Q: One target arginine meets a glutamate, a serine and a phenylalanine of the starting binder. What are these proteins?

A: The target is a Fis family transcriptional regulator from Burkholderiaceae, possibly just one domain, and its partner is a 67-residue minibinder. All structures and binding effects here are computed, not observed.

Q: Here is the target: MPGKSRTRKHTPPAMSPLLRALTFSRAAHEPITQAMLLQCYTGLDAFRRGRGSRELFTTLERQLLIAEELCRLGYHPDDIADVQEAHAAMMHIDAAEKETGVWVMGDADYAWVCVAFKLFGRQLSVASLEGIAKAEARMVEGLLSAKRRIASAEVAT

And the starting binder: DLEEEIIKAILKLLKKALKSNKPAVIALIANTVEQYAKSFGDDDDDESVKKVIKKLRKILKKFLKKL

In silico complex, binder last:
Amino acid sequence: MPGKSRTRKHTPPAMSPLLRALTFSRAAHEPITQAMLLQCYTGLDAFRRGRGSRELFTTLERQLLIAEELCRLGYHPDDIADVQEAHAAMMHIDAAEKETGVWVMGDADYAWVCVAFKLFGRQLSVASLEGIAKAEARMVEGLLSAKRRIASAEVAT
Amino acid sequence: DLEEEIIKAILKLLKKALKSNKPAVIALIANTVEQYAKSFGDDDDDESVKKVIKKLRKILKKFLKKL
Repeated sequence: MPGKSRTRKHTPPAMSPLLRALTFSRAAHEPITQAMLLQCYTGLDAFRRGRGSRELFTTLERQLLIAEELCRLGYHPDDIADVQEAHAAMMHIDAAEKETGVWVMGDADYAWVCVAFKLFGRQLSVASLEGIAKAEARMVEGLLSAKRRIASAEVAT
Repeated sequence: DLEEEIIKAILKLLKKALKSNKPAVIALIANTVEQYAKSFGDDDDDESVKKVIKKLRKILKKFLKKL
């Protein structure tokens, strides 16, 4: 059903998504991975309340880029499309802020980012610290590579 | 109730991080708590959330001071 909320399916006495993600990350967890997830959910809550910021946007987008690189490293690789939908959601709220001066995260954008952070929690529950460090390094290299391409295009004119 | 769940997660994680004595992790938690506290502007009437966050900031500052 187009535009239908997923909240109707949340009836069992289960842990909240945040508490469940932190609990399920125990097997591969270090306090560092739990702190990374905490960044995701505190930032997401701020955006949901209309209290986003450029700093929080950058923090959340970094985490989504790490999740995308974790997919490429083989951690839940079939779910990369969900991360890409969350990137699109973040670009949507960024574009709205640049146009209006206000951070607005609608229900659809919120839902996609939630899906991606649940995936990130599952990745962190099985990833080694080395795998996480590799994903971060690949994210940084990708950003530097994109910057070089933009600079090269400007010089060609 | 999402805010309550986030506060529960912060408290659980802070207890674990303090036991492990990992300064880099504790600094990350402190930054996260500070950013979250900023998201509850001056007009926020939820005093129970503000009180818990203020207590967490005090605990983290005291611990980081010892490092």

After the binder mutations S20P and K22L, how well does it bind?

A: Probably far less well. Loop residue K22 forms a salt bridge with target E30, which leucine cannot make, while S20 has no lasting contact. The variant cannot be placed reliably, and either mutation could be responsible.

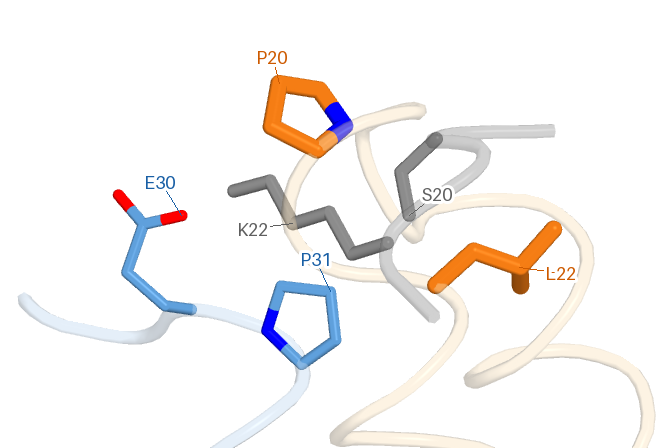
S20P and K22L on the earlier pose near target E30 and P31, with old side chains gray, new ones orange and target residues blue. Dashes in these pictures mark polar contacts in a single prediction; the text goes by what most predictions agree on, which may be fewer bonds.

Q: Summarise the consequence of Q35L with F40L.

A: Reduced predicted binding. In the binder's second helix, Q35 grazes target E55 and L56, and F40 rests against target R49. The new pose is uncertain, but losing a ring that can lie along an arginine may matter.

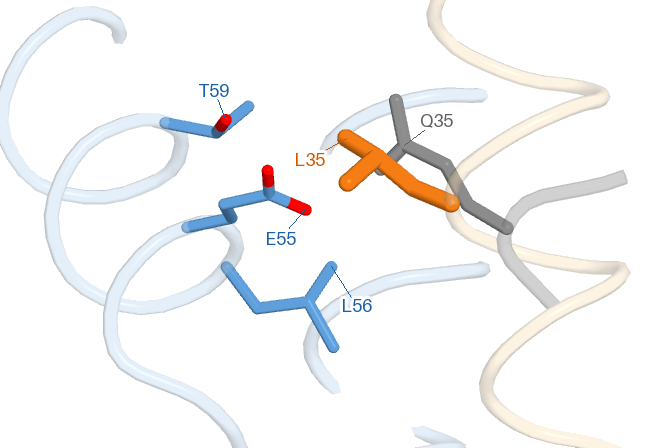
Q35L with target E55, L56 and T59.

Q: What's the likely effect of A9R with F40L?

A: Likely a large loss, with no dependable pose. A9, in the first helix, has no regular target contact. Adding a long, charged side chain there does not rescue a variant lacking the F40 ring.

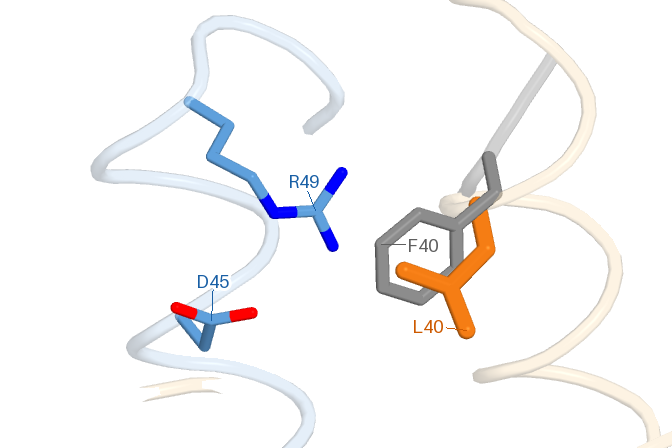
F40L on the earlier pose, with target D45 and R49.

Q: How does it bind after V25A and F40L?

A: Probably much worse, and its placement is unclear. V25, in the second helix, touches target P31 and I32. Alanine offers them less nonpolar surface, though its effect cannot be separated from F40L.

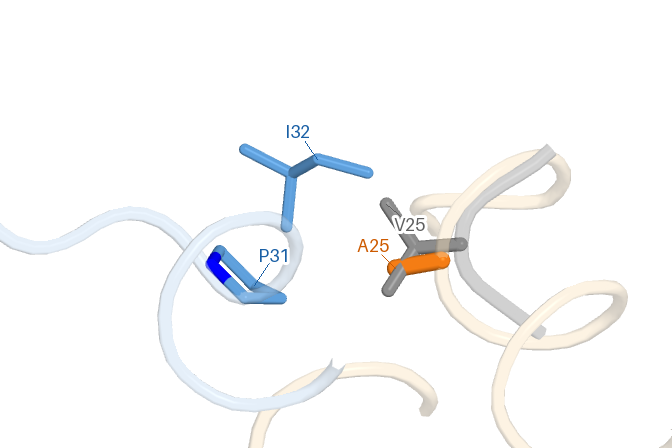
V25A on the earlier pose, with target P31 and I32.

Q: Summarise the consequence of G41L.

A: Sharply reduced predicted binding, with an unresolved pose. G41 only brushes target R51, so contacts explain little. The loop after the second helix may need backbone angles that suit glycine.

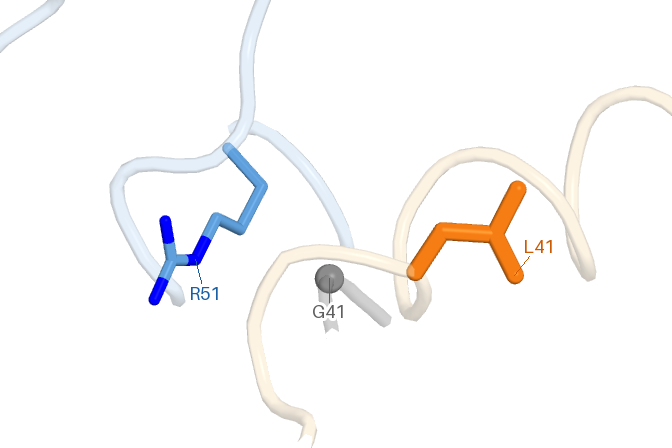
G41L with target R51.

Q: What's the likely effect of Y36L with F40Y?

A: Likely a large loss, leaving no trustworthy pose. Y36, in the second helix, lies against target T42 and hydrogen-bonds to target D45. Leucine cannot make that bond, and F40Y adds a hydroxyl near target R49. Either could hurt.

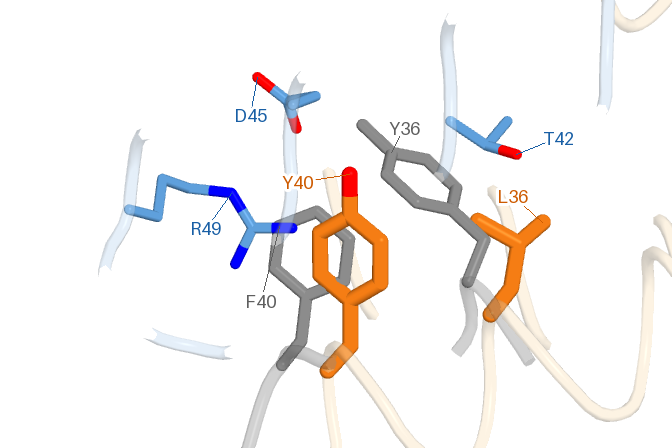
Y36L and F40Y on the earlier pose, with target T42, D45 and R49.

Q: How does it bind after I10F?

A: Probably far less well. I10, in the first helix, nestles against target L38. The variant has no clear placement, but a rigid ring may fit this nonpolar contact poorly.

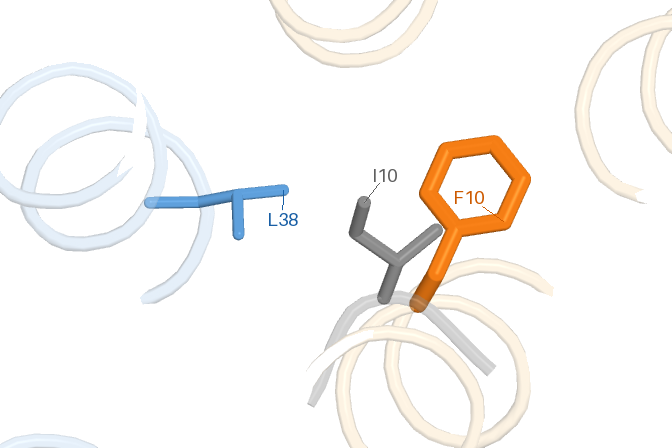
I10F on the earlier pose, with target L38.

Q: Summarise the consequence of D1M.

A: Enhanced predicted binding, making this the best design so far. Neither residue at the binder's tip holds a steady target contact, so the contacts leave the gain unexplained.

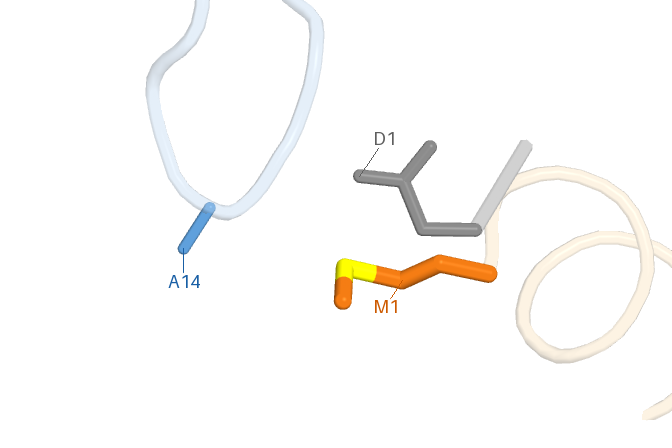
D1M with target A14.

Q: What's the likely effect of adding F40M?

A: Likely a large loss, with the pose in doubt. Methionine is nonpolar but flexible, and may be a poor substitute for the flat ring against target R49.

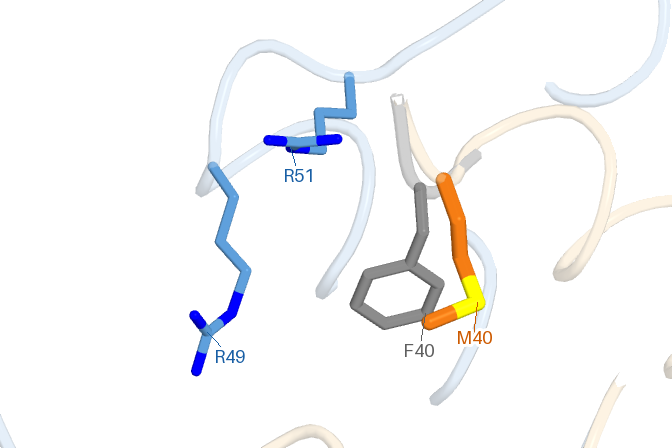
F40M with target R49 and R51.

Q: How does it bind after L2I and F40H?

A: Probably much worse, without a reliable pose. L2, near the binder's tip, touches target D45, and isoleucine branches differently. Histidine offers target R49 a smaller, more polar ring. Their effects are not separable.

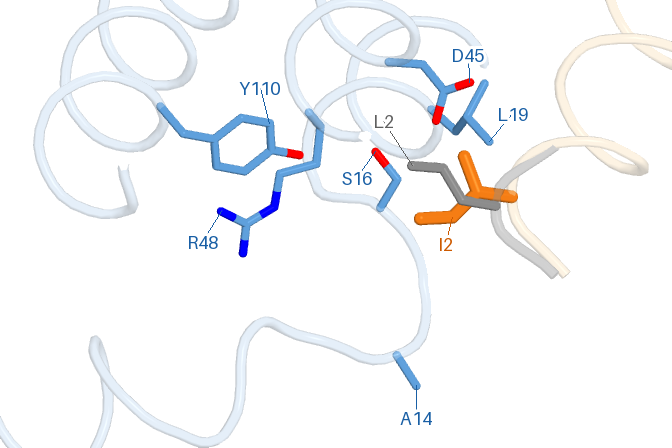
L2I with target A14, S16, L19, D45, R48 and Y110.

Q: Summarise the consequence of I10V.

A: Greatly reduced predicted binding, with uncertain placement. Valine is shorter and may not reach target L38 well. Since phenylalanine also fares badly, this position seems to need a close match in size and shape.

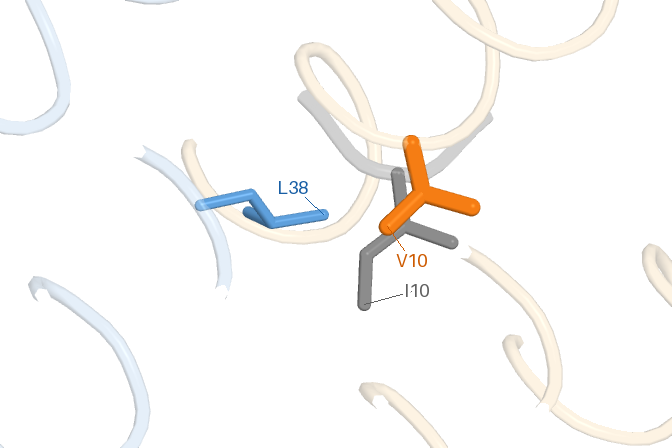
I10V with target L38.

Q: What's the likely effect of E3H with Q35L?

A: Likely a gain, and both are kept. E3, in the first helix, forms salt bridges with target R48 and R49 but sits near the like-charged target D45. H3 instead hydrogen-bonds to D45 and R49, plausibly easing repulsion. L35 settles against target E55 and L56, which glutamine only skims. Either or both may help.

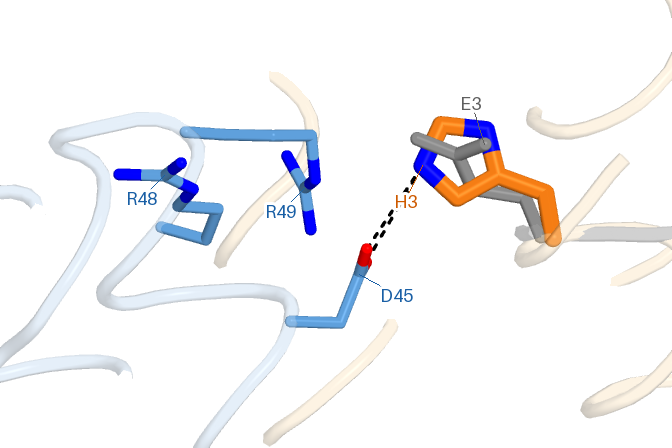
E3H with target D45, R48 and R49.

Q: How does it bind after A17F?

A: Probably far less well than the best design so far. Neither side chain at this first-helix position makes a lasting target contact, but binder L13 loses touch with target A35. The bulky ring may disturb nearby packing.

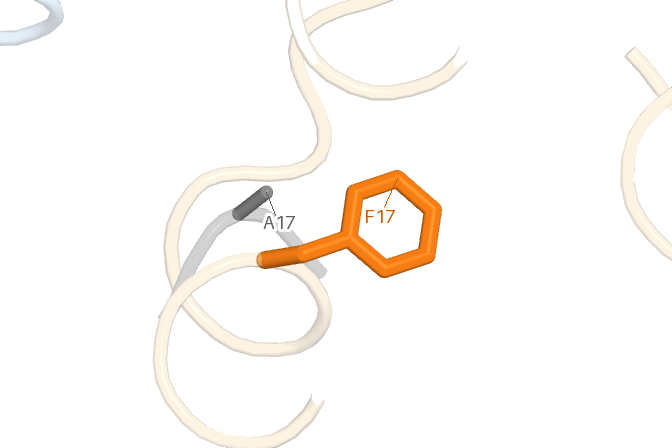
A17F, with the old binder laid onto the new pose.

Q: Summarise the consequence of K22N with L28M.

A: Enhanced predicted binding, so both carry forward. By now K22 has no steady target contact, and N22 has none either. In the second helix, L28 touches target A35 and Q39, while M28 retains only A35. These contacts do not explain the improvement.

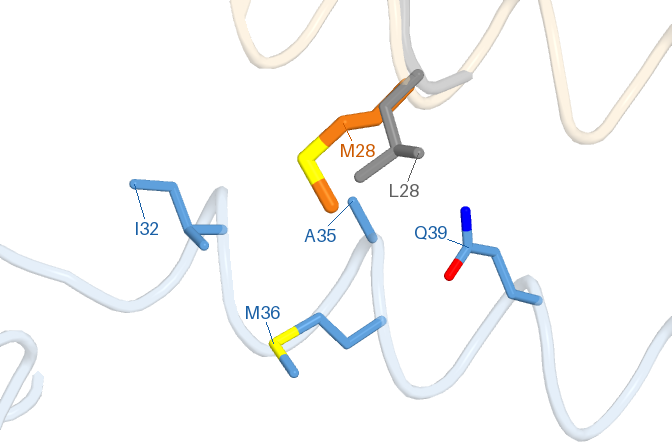
L28M with target I32, A35, M36 and Q39.

Q: What's the likely effect of L13F with S20P?

A: Likely a gain, giving a new best design so far. The pose shifts. L13 touches target P31, Q34 and A35, whereas F13 spreads across Q34, L37, L38 and Y41, a largely nonpolar patch that plausibly suits a ring. P20 meets target P31, which serine does not.

Elsewhere, binder M1 reaches target Y110 and C114, and H3 trades its hydrogen bond to target D45 for one to R48. Binder T32 leaves target T42, and S39 loses its backbone bond to target R49. Neither mutation can take sole credit.

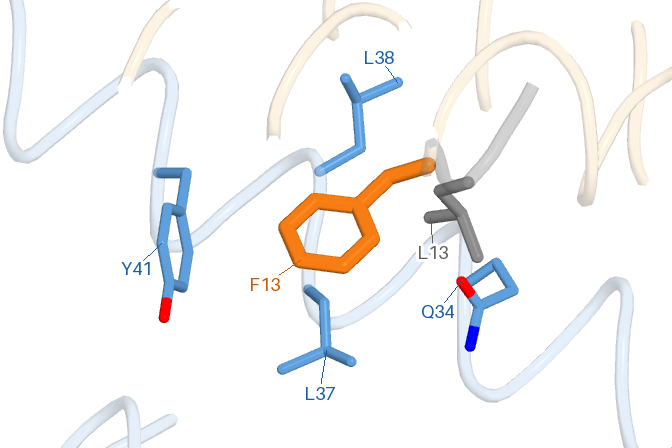
L13F with target Q34, L37, L38 and Y41, the old binder laid onto the new pose.

Q: How does it bind after F13L and L35Q?

A: Probably much worse. The pose shifts, and L13 returns to target P31, Q34 and A35. Q35 hydrogen-bonds to target E55 but leaves L56. Binder M1 loses target C114, and H3 swaps target R48 for D45. Even with a new salt bridge from binder K16 to target E30, the polar gains apparently cannot replace the lost packing.

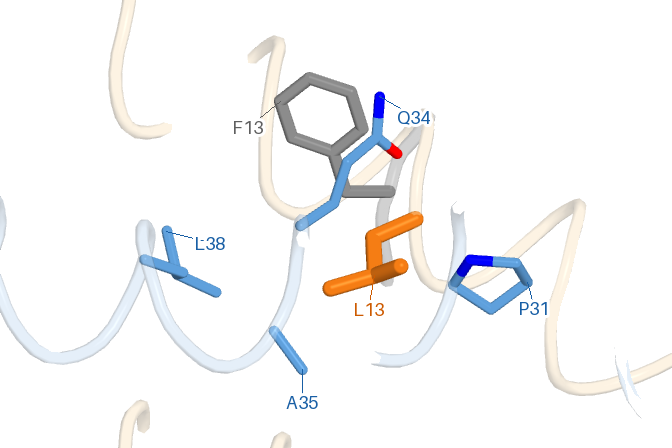
F13L with target P31, Q34, A35 and L38, the old binder laid onto the new pose.

Q: Summarise the consequence of F40L alone.

A: Greatly reduced predicted binding, with no convincing pose. F40 now lies against target A46, R49 and R51, which leucine presumably covers less well. This suggests F40L also contributes to the earlier paired losses.

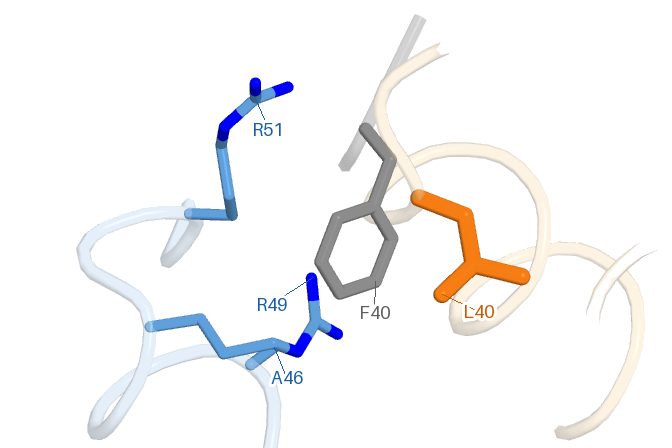
F40L with target A46, R49 and R51.

Q: Which design is best overall?

A: The one carrying D1M, E3H, L13F, S20P, K22N, L28M and Q35L. It is predicted to bind far better than the start, with a confidently modelled interface.

Its sequence: MLHEEIIKAILKFLKKALKPNNPAVIAMIANTVELYAKSFGDDDDDESVKKVIKKLRKILKKFLKKL

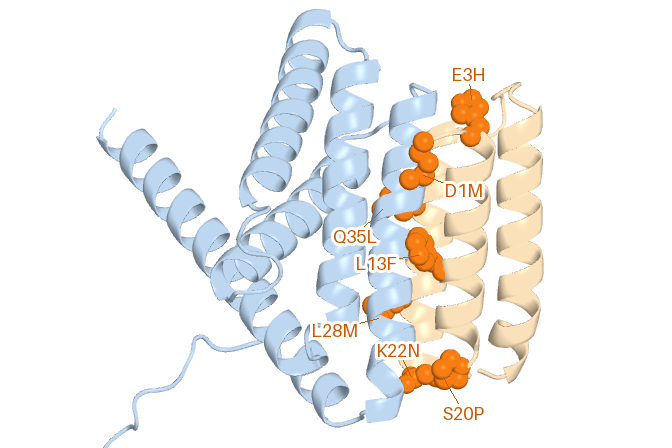
The final complex, with the target pale blue, the binder pale orange and changed side chains as orange spheres.

Q: What does this target want from a binder?

A: The predictions favor nonpolar coverage of the target helix running from P31 to R49. That means isoleucine at binder position 10, ending up against target Y41 and T42, and phenylalanine at 40, against target A46, R49 and R51. Binder F13 by target L37, L38 and Y41, P20 by target P31, and L35 by target L56 also look useful, though none is tested alone. Methionine is favored over aspartate at position 1.

Polar contacts complete the modelled interface: binder H3 and Y36 hydrogen-bond to target R48 and D45, while binder K38, D44 and D46 pair with target E55, R51 and R49, respectively.

The predictions argue against replacing binder F40, making I10 larger or smaller, or adding bulk at A17 or G41.